# Nanobody replacements against a YdhG-like domain-containing protein

The target was a YdhG-like domain-containing protein from Gracilibacteria bacterium.

Target sequence: MQTPQTIQDYISQFPQDIQIILENIKKLISETNPQLTQSINYGIPTFKHKGKNFVHFGAFKDHIGFFPGPKTIEKFKSDLQDFKISKGTIQFSLDKKIPYDLIQKIVDYKNKEEAK

Starting nanobody, numbered sequentially along the chain: QVQLVESGGGLVQAGDSLRLSCAASGRTSSIYLVAWFRQAPGKEREFVAAILWSSGKTYYADSVRGRFTISKDNAKNTVNLRMNSLKSEDTAIYYCAAVTSYQINSLSKTDEYDYWGQGTQVTVSS

This is the structural model for those sequences.
Amino acid sequence: MQTPQTIQDYISQFPQDIQIILENIKKLISETNPQLTQSINYGIPTFKHKGKNFVHFGAFKDHIGFFPGPKTIEKFKSDLQDFKISKGTIQFSLDKKIPYDLIQKIVDYKNKEEAK
Amino acid sequence: QVQLVESGGGLVQAGDSLRLSCAASGRTSSIYLVAWFRQAPGKEREFVAAILWSSGKTYYADSVRGRFTISKDNAKNTVNLRMNSLKSEDTAIYYCAAVTSYQINSLSKTDEYDYWGQGTQVTVSS
Repeated sequence: MQTPQTIQDYISQFPQDIQIILENIKKLISETNPQLTQSINYGIPTFKHKGKNFVHFGAFKDHIGFFPGPKTIEKFKSDLQDFKISKGTIQFSLDKKIPYDLIQKIVDYKNKEEAK
Repeated sequence: QVQLVESGGGLVQAGDSLRLSCAASGRTSSIYLVAWFRQAPGKEREFVAAILWSSGKTYYADSVRGRFTISKDNAKNTVNLRMNSLKSEDTAIYYCAAVTSYQINSLSKTDEYDYWGQGTQVTVSS
């Protein structure tokens, strides 16, 4: 099995309902800042800003993993009470509706912090 | 507001081909995805195929994969469904549907689609 080389290759390996969720997350991030570049790091979709990791995301057995980093998670702690979180990771259960509005808020915040 | 109008339905024989069109009008730039659904008598609407508006990426139900092709004509703001090797089981009213928000979790759930056409009948006789 080959490691995917692009986000599109990564997405294509999943069932169609997972693919649409991953496409939605990709679209939301890419539209936040056209300067973001795409790659695969740690085997999962990665957006970079000026060569540095901006966010990662991926699909797992029972959830979507979203990786905005620990500083960003600390900032959004009150909004994340209903989600499984760790140091730099948020899990969005596939049993529930993906909270695209929250993901958008997190990405917007991180984009503004990177501009400082 | 988006309006969708289907056309191209009709009566055909098993093994024939047919092409359906879905003409989109109104705020078509806000469309994220267009899908075809179908509803046979006494059954729920079921997903047939979908296309992402901007990228052109396509998705298909297993029952039609390899036989049906969804495509988009950007100049005409239409989405087409070419149906080859038609079977009697393909007899249904075919509906075009659109969503304007990327905030969907499933291609197959009808309640995630914001706009619907009125449908076009396809009847496949043996």

All structures and binding outcomes were computed, and none was checked by experiment.

## 1. K57L

The sequence containing K57L was predicted to bind the target more tightly than the starting nanobody. In CDR2, K57 had hydrogen-bonded to target Q19, whereas L57 lay against target E23. Leucine may have suited the carbon portion of that glutamate better than a long, flexible lysine did. This mutant became the reference, the design on which the next replacements were made.

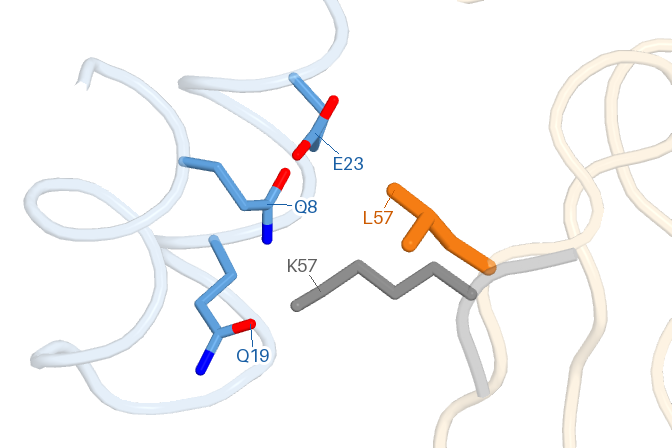
K57L near target Q8, Q19 and E23, with the old side chain gray, the new one orange and target residues blue. Each close-up shows one of several predicted models, with close polar atoms joined by dashes; a bond that most other predictions lack is treated as absent in the text.

## 2. Y59H+I104S+N105F

Predicted binding by the Y59H+I104S+N105F mutant trailed far behind that of the reference. In CDR2, Y59 had covered target Q16, Q19 and I20. In CDR3, I104 had touched target I20 and made backbone hydrogen bonds to target N24 and Y100, while N105 had rested on target K97. The mutant could not be placed reliably. Lost hydrophobic cover over target I20 was a plausible cause, but the three effects could not be separated.

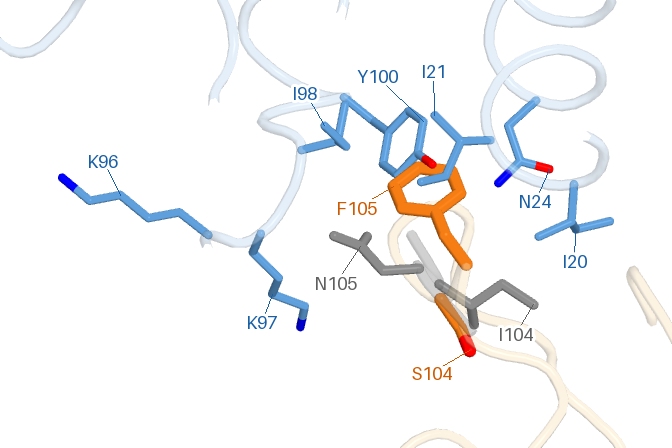
N105F and I104S laid onto the reference pose, near target I20, N24, K97 and Y100.

## 3. L57F+L107W

The L57F+L107W change seemed to hurt modelled binding badly. L57 had contacted target E23, and L107 in CDR3 had nestled against target Q16 and I20, its backbone hydrogen-bonded to target D17. No dependable binding mode emerged, perhaps because one or both aromatic side chains were too bulky. The reference kept both leucines.

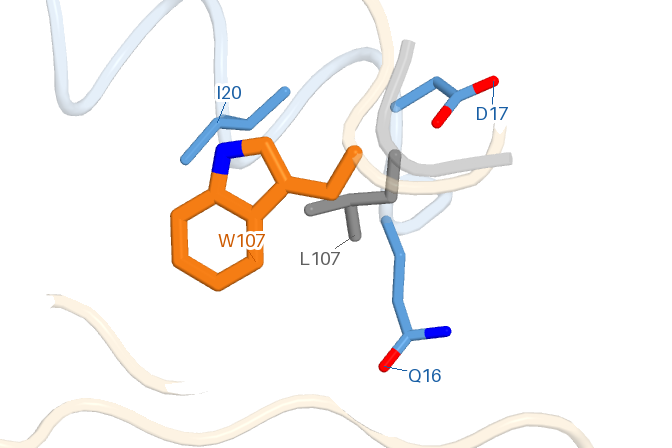
L107W laid onto the reference pose, near target Q16, D17 and I20.

## 4. L52W

L52W left the nanobody's predicted hold on the target far looser than that of the reference. L52 in CDR2 had made a hydrophobic contact with target I20, and with tryptophan the position of the nanobody became uncertain. The large ring may have lacked room in this version of the loop. The K57L mutant remained the reference.

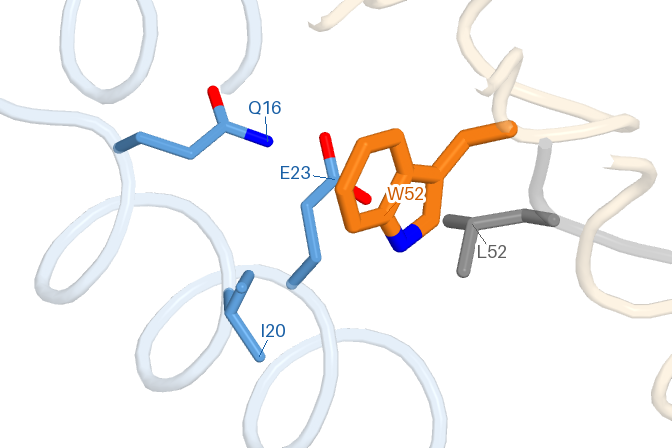
L52W with target Q16, I20 and E23.

## 5. L52W+L57T+Y59S

The sequence containing L52W+L57T+Y59S was computed to bind more tightly than the reference. W52 reached target E23 as well as I20, T57 hydrogen-bonded to target E23 where leucine had only leaned on it, and S59 exchanged the broad tyrosine contact for a hydrogen bond to target Q16.

The nanobody also shifted. Its Y32 gained hydrogen bonds to the backbone of target E23 and N24, and its S55 backbone gained one to target Q8. Y60 lost its backbone bond to target Q16, and I104 lost contact with target I20 and Y100. Since L52W alone had fared badly, the smaller neighbors probably let the ring settle in. This mutant became the reference.

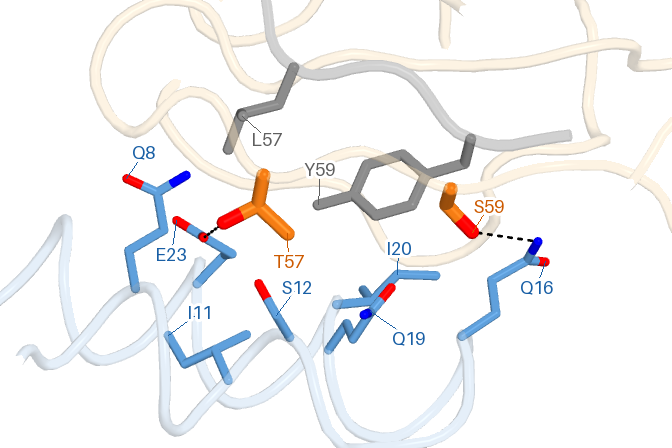
Y59S and L57T with target residues including Q16, Q19, I20 and E23.

## 6. Y32D

Modelled binding by the Y32D mutant fell far below that of the reference. Y32 in CDR1 had hydrogen-bonded to target N24 and to the backbone of target E23 and N24, while lying against target K27. Aspartate gave no trustworthy placement. It was probably too short to make those bonds, and its charge may have been unwelcome near target E23. Y32 stayed.

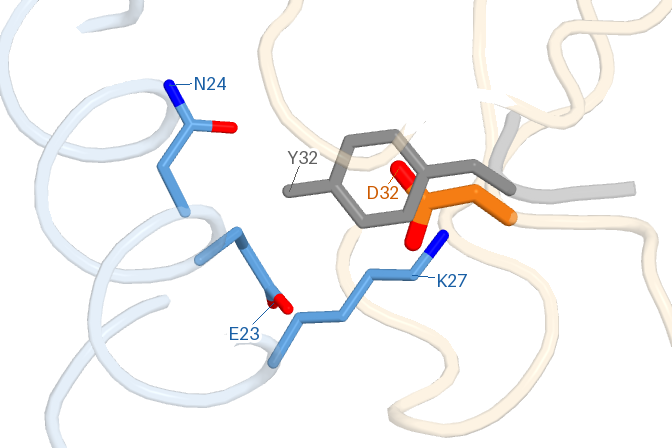
Y32D with target E23, N24 and K27.

## 7. S59A+L107W

The S59A+L107W change appeared to do great harm to predicted binding. Alanine removed the hydroxyl of S59, which had hydrogen-bonded to target Q16, and tryptophan replaced a leucine seated on target Q16 and I20. No convincing complex formed, and both replacements were dropped. This second setback involving L107W suggested limited space there, although that replacement was never tested alone.

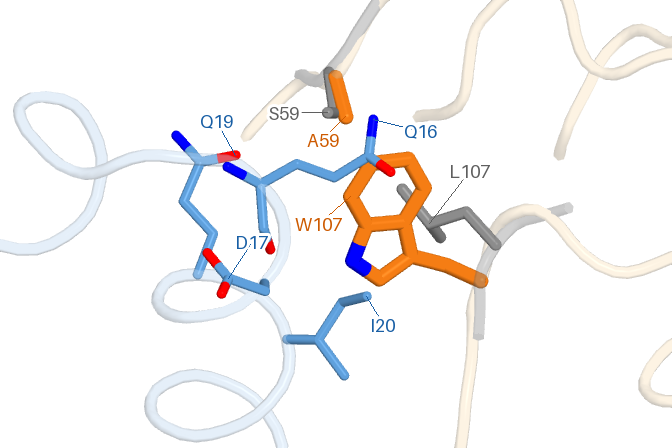
L107W and S59A laid onto the reference pose, near target Q16, D17, Q19 and I20.

## 8. S55G+Q103L

S55G+Q103L made the computed hold on the target tighter than that of the reference. In CDR3, Q103 had touched target N24 and Y100. L103 kept both and added target K27 and L28, while binder Y102 gave up its contact with the latter. In CDR2, G55 retained the backbone bond to target Q8 but lost serine's bond to target E23, and the S54 backbone gained one to target K26.

Leucine plausibly suited the nonpolar patch around target L28 and Y100, and glycine may have eased the CDR2 turn. Neither could be credited alone, and both entered the reference.

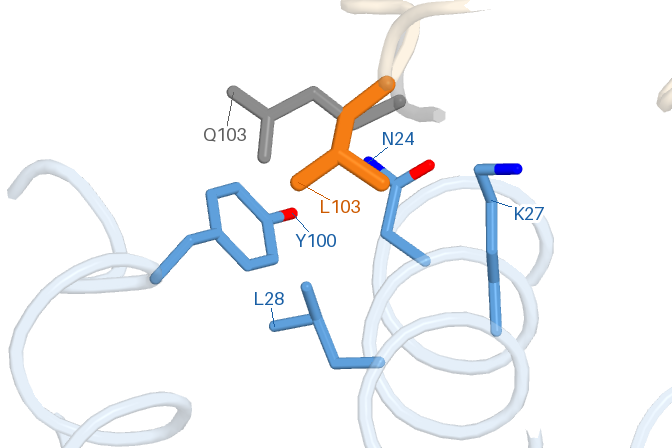
Q103L with target N24, K27, L28 and Y100.

## 9. W52L

The sequence containing W52L was predicted to bind far more loosely than the reference. W52 had spanned target I20 and E23, and restoring the original leucine left the complex poorly defined. Beside the small T57 and S59, leucine probably could not fill the space. Together with mutant 4, this indicated that the preferred size at binder position 52 depended on its surroundings. W52 was retained.

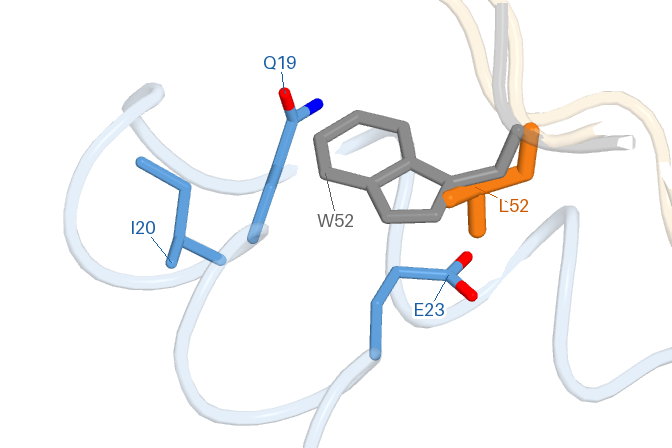
W52L laid onto the reference pose, near target Q19, I20 and E23.

## 10. S54A

Expected binding by the S54A mutant trailed that of the reference. The S54 backbone in CDR2 had hydrogen-bonded to target K26, whereas A54 made no consistent contact. Alanine has the same backbone groups, so the polar serine side chain may have helped indirectly by positioning the loop. Serine was kept.

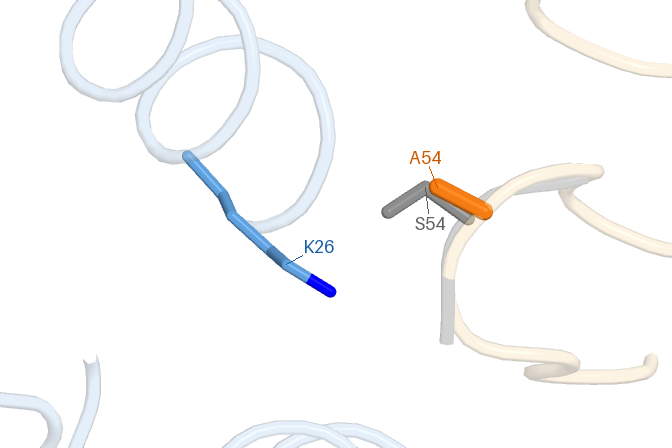
S54A with target K26.

## 11. S59Y

The S59Y change seemed to weaken modelled binding severely. It put the original tyrosine in place of a serine hydrogen-bonded to target Q16, and the nanobody no longer docked convincingly. Tyrosine had fitted alongside L52, but probably crowded the shifted interface containing W52, consistent with mutant 4. The reference stood.

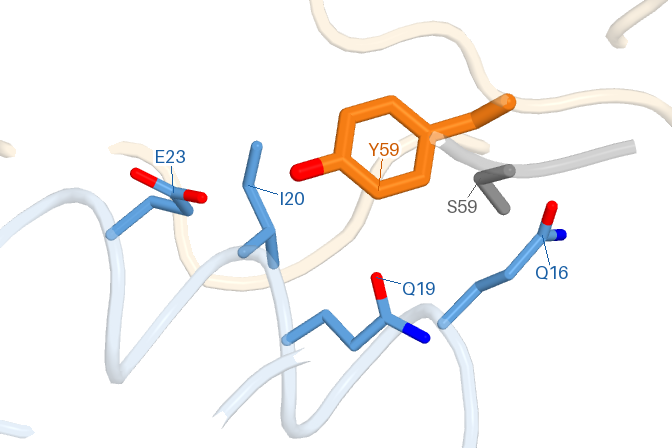
S59Y with target Q16, Q19, I20 and E23.

## 12. Y102R

Y102R left the predicted hold on the target tighter than that of the reference. At this CDR3 position, both tyrosine and arginine only grazed target K27, so the contacts did not explain the gain. This mutant became the reference.

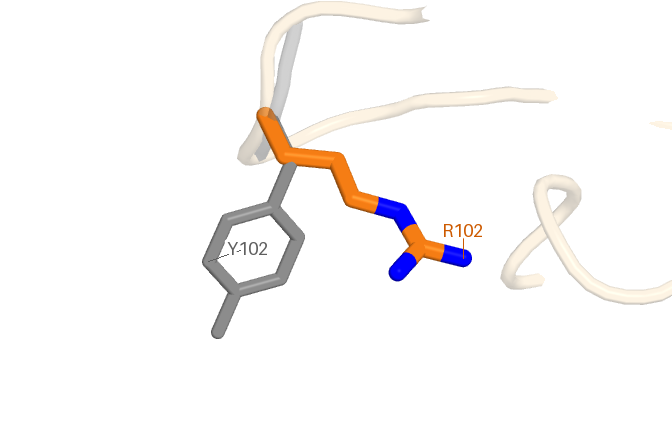
Y102R, with no target residue near enough to be drawn.

## 13. I104L

The sequence containing I104L was computed to bind about as tightly as the reference. Both CDR3 residues sat against target I20 and made a backbone hydrogen bond to target N24. The site apparently accepted either branching pattern in a hydrophobic side chain of this size. I104 stayed.

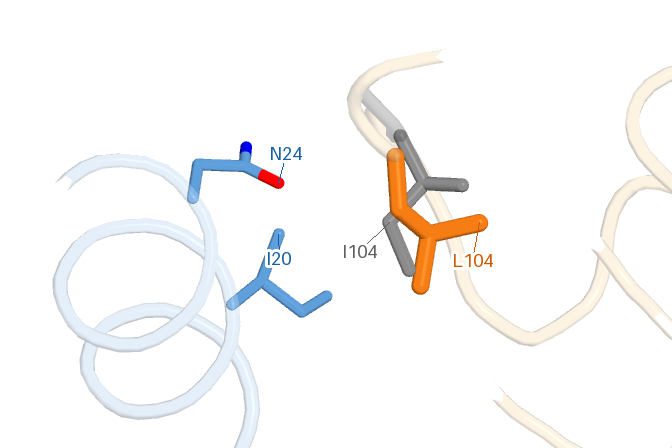
I104L with target I20 and N24.

## 14. S54Y+T58D+R102L

Predicted binding by the S54Y+T58D+R102L mutant lagged far behind that of the reference. In CDR2, Y54 preserved the backbone bond to target K26, and D58, like threonine, only brushed target Q19. In CDR3, L102 made fuller contact with target K27 than arginine had. These contacts did not account for the drop, and no single replacement could be blamed. None was kept.

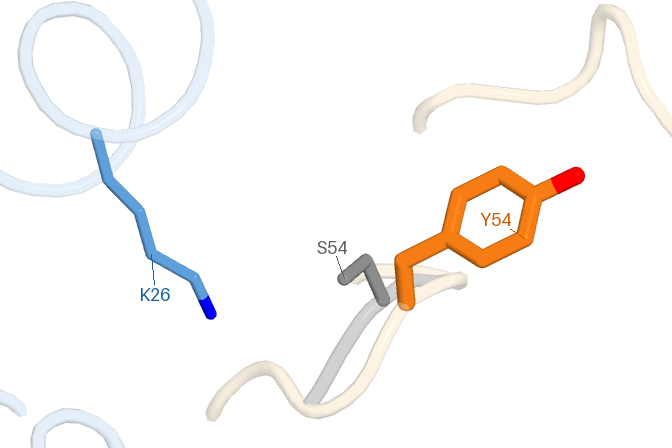
S54Y with target K26.

## 15. S54D

The S54D change seemed to make essentially no difference to modelled binding. D54 kept the backbone bond to target K26, added packing and a salt bridge with that lysine, and hydrogen-bonded to target Q38. However, binder G55 and G56 lost their backbone bonds to target Q8, which may have cancelled the gains. The reference kept S54.

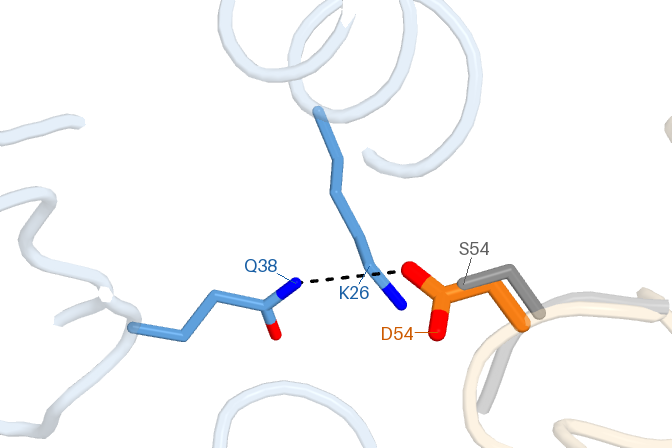
S54D with target K26 and Q38.

## The final design

Mutant 12 was the best overall. It differed from the start by L52W+S55G+K57T+Y59S+Y102R+Q103L and was predicted to bind far better, with a confidently modelled interface.

Final sequence: QVQLVESGGGLVQAGDSLRLSCAASGRTSSIYLVAWFRQAPGKEREFVAAIWWSGGTTSYADSVRGRFTISKDNAKNTVNLRMNSLKSEDTAIYYCAAVTSRLINSLSKTDEYDYWGQGTQVTVSS

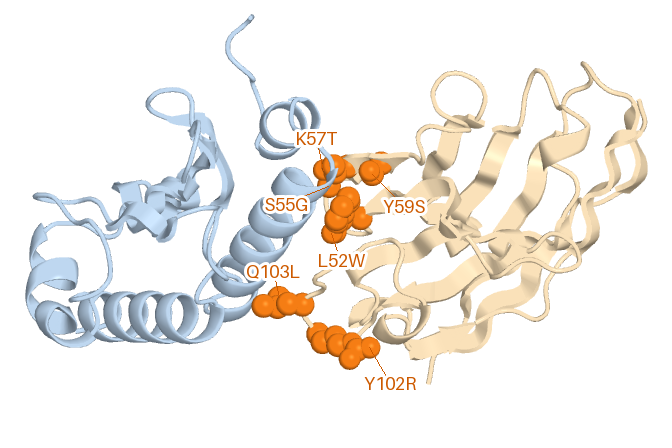
The whole final complex, with the target pale blue, the nanobody pale orange and side chains differing from the start as orange spheres.

## What the predictions favored

The predictions favored hydrophobic cover along the target's helical face from Q16 to L28, extending to Y100. Binder W52 lay over target I20 and E23, and medium-sized aliphatic residues in CDR3 covered the rest: L103 at target L28 and Y100, isoleucine or leucine at 104 beside target I20, and L107 at target Q16 and I20.

Hydrogen bonds surrounded this core. Binder Y32 anchored on target E23 and N24, the small polar T57 and S59 engaged target E23 and Q16, and the backbone of S54, G55 and G56 met target K26 and Q8. Arginine was preferred to tyrosine at binder position 102, for no evident structural reason.

The binder replacements to avoid were aspartate at 32, alanine at 54 and, less certainly, tryptophan at 107. An added salt bridge to target K26 brought no net gain. Above all, the predictions favored choosing binder positions 52, 57 and 59 together: tryptophan at 52 did well with small neighbors and poorly when tyrosine occupied 59.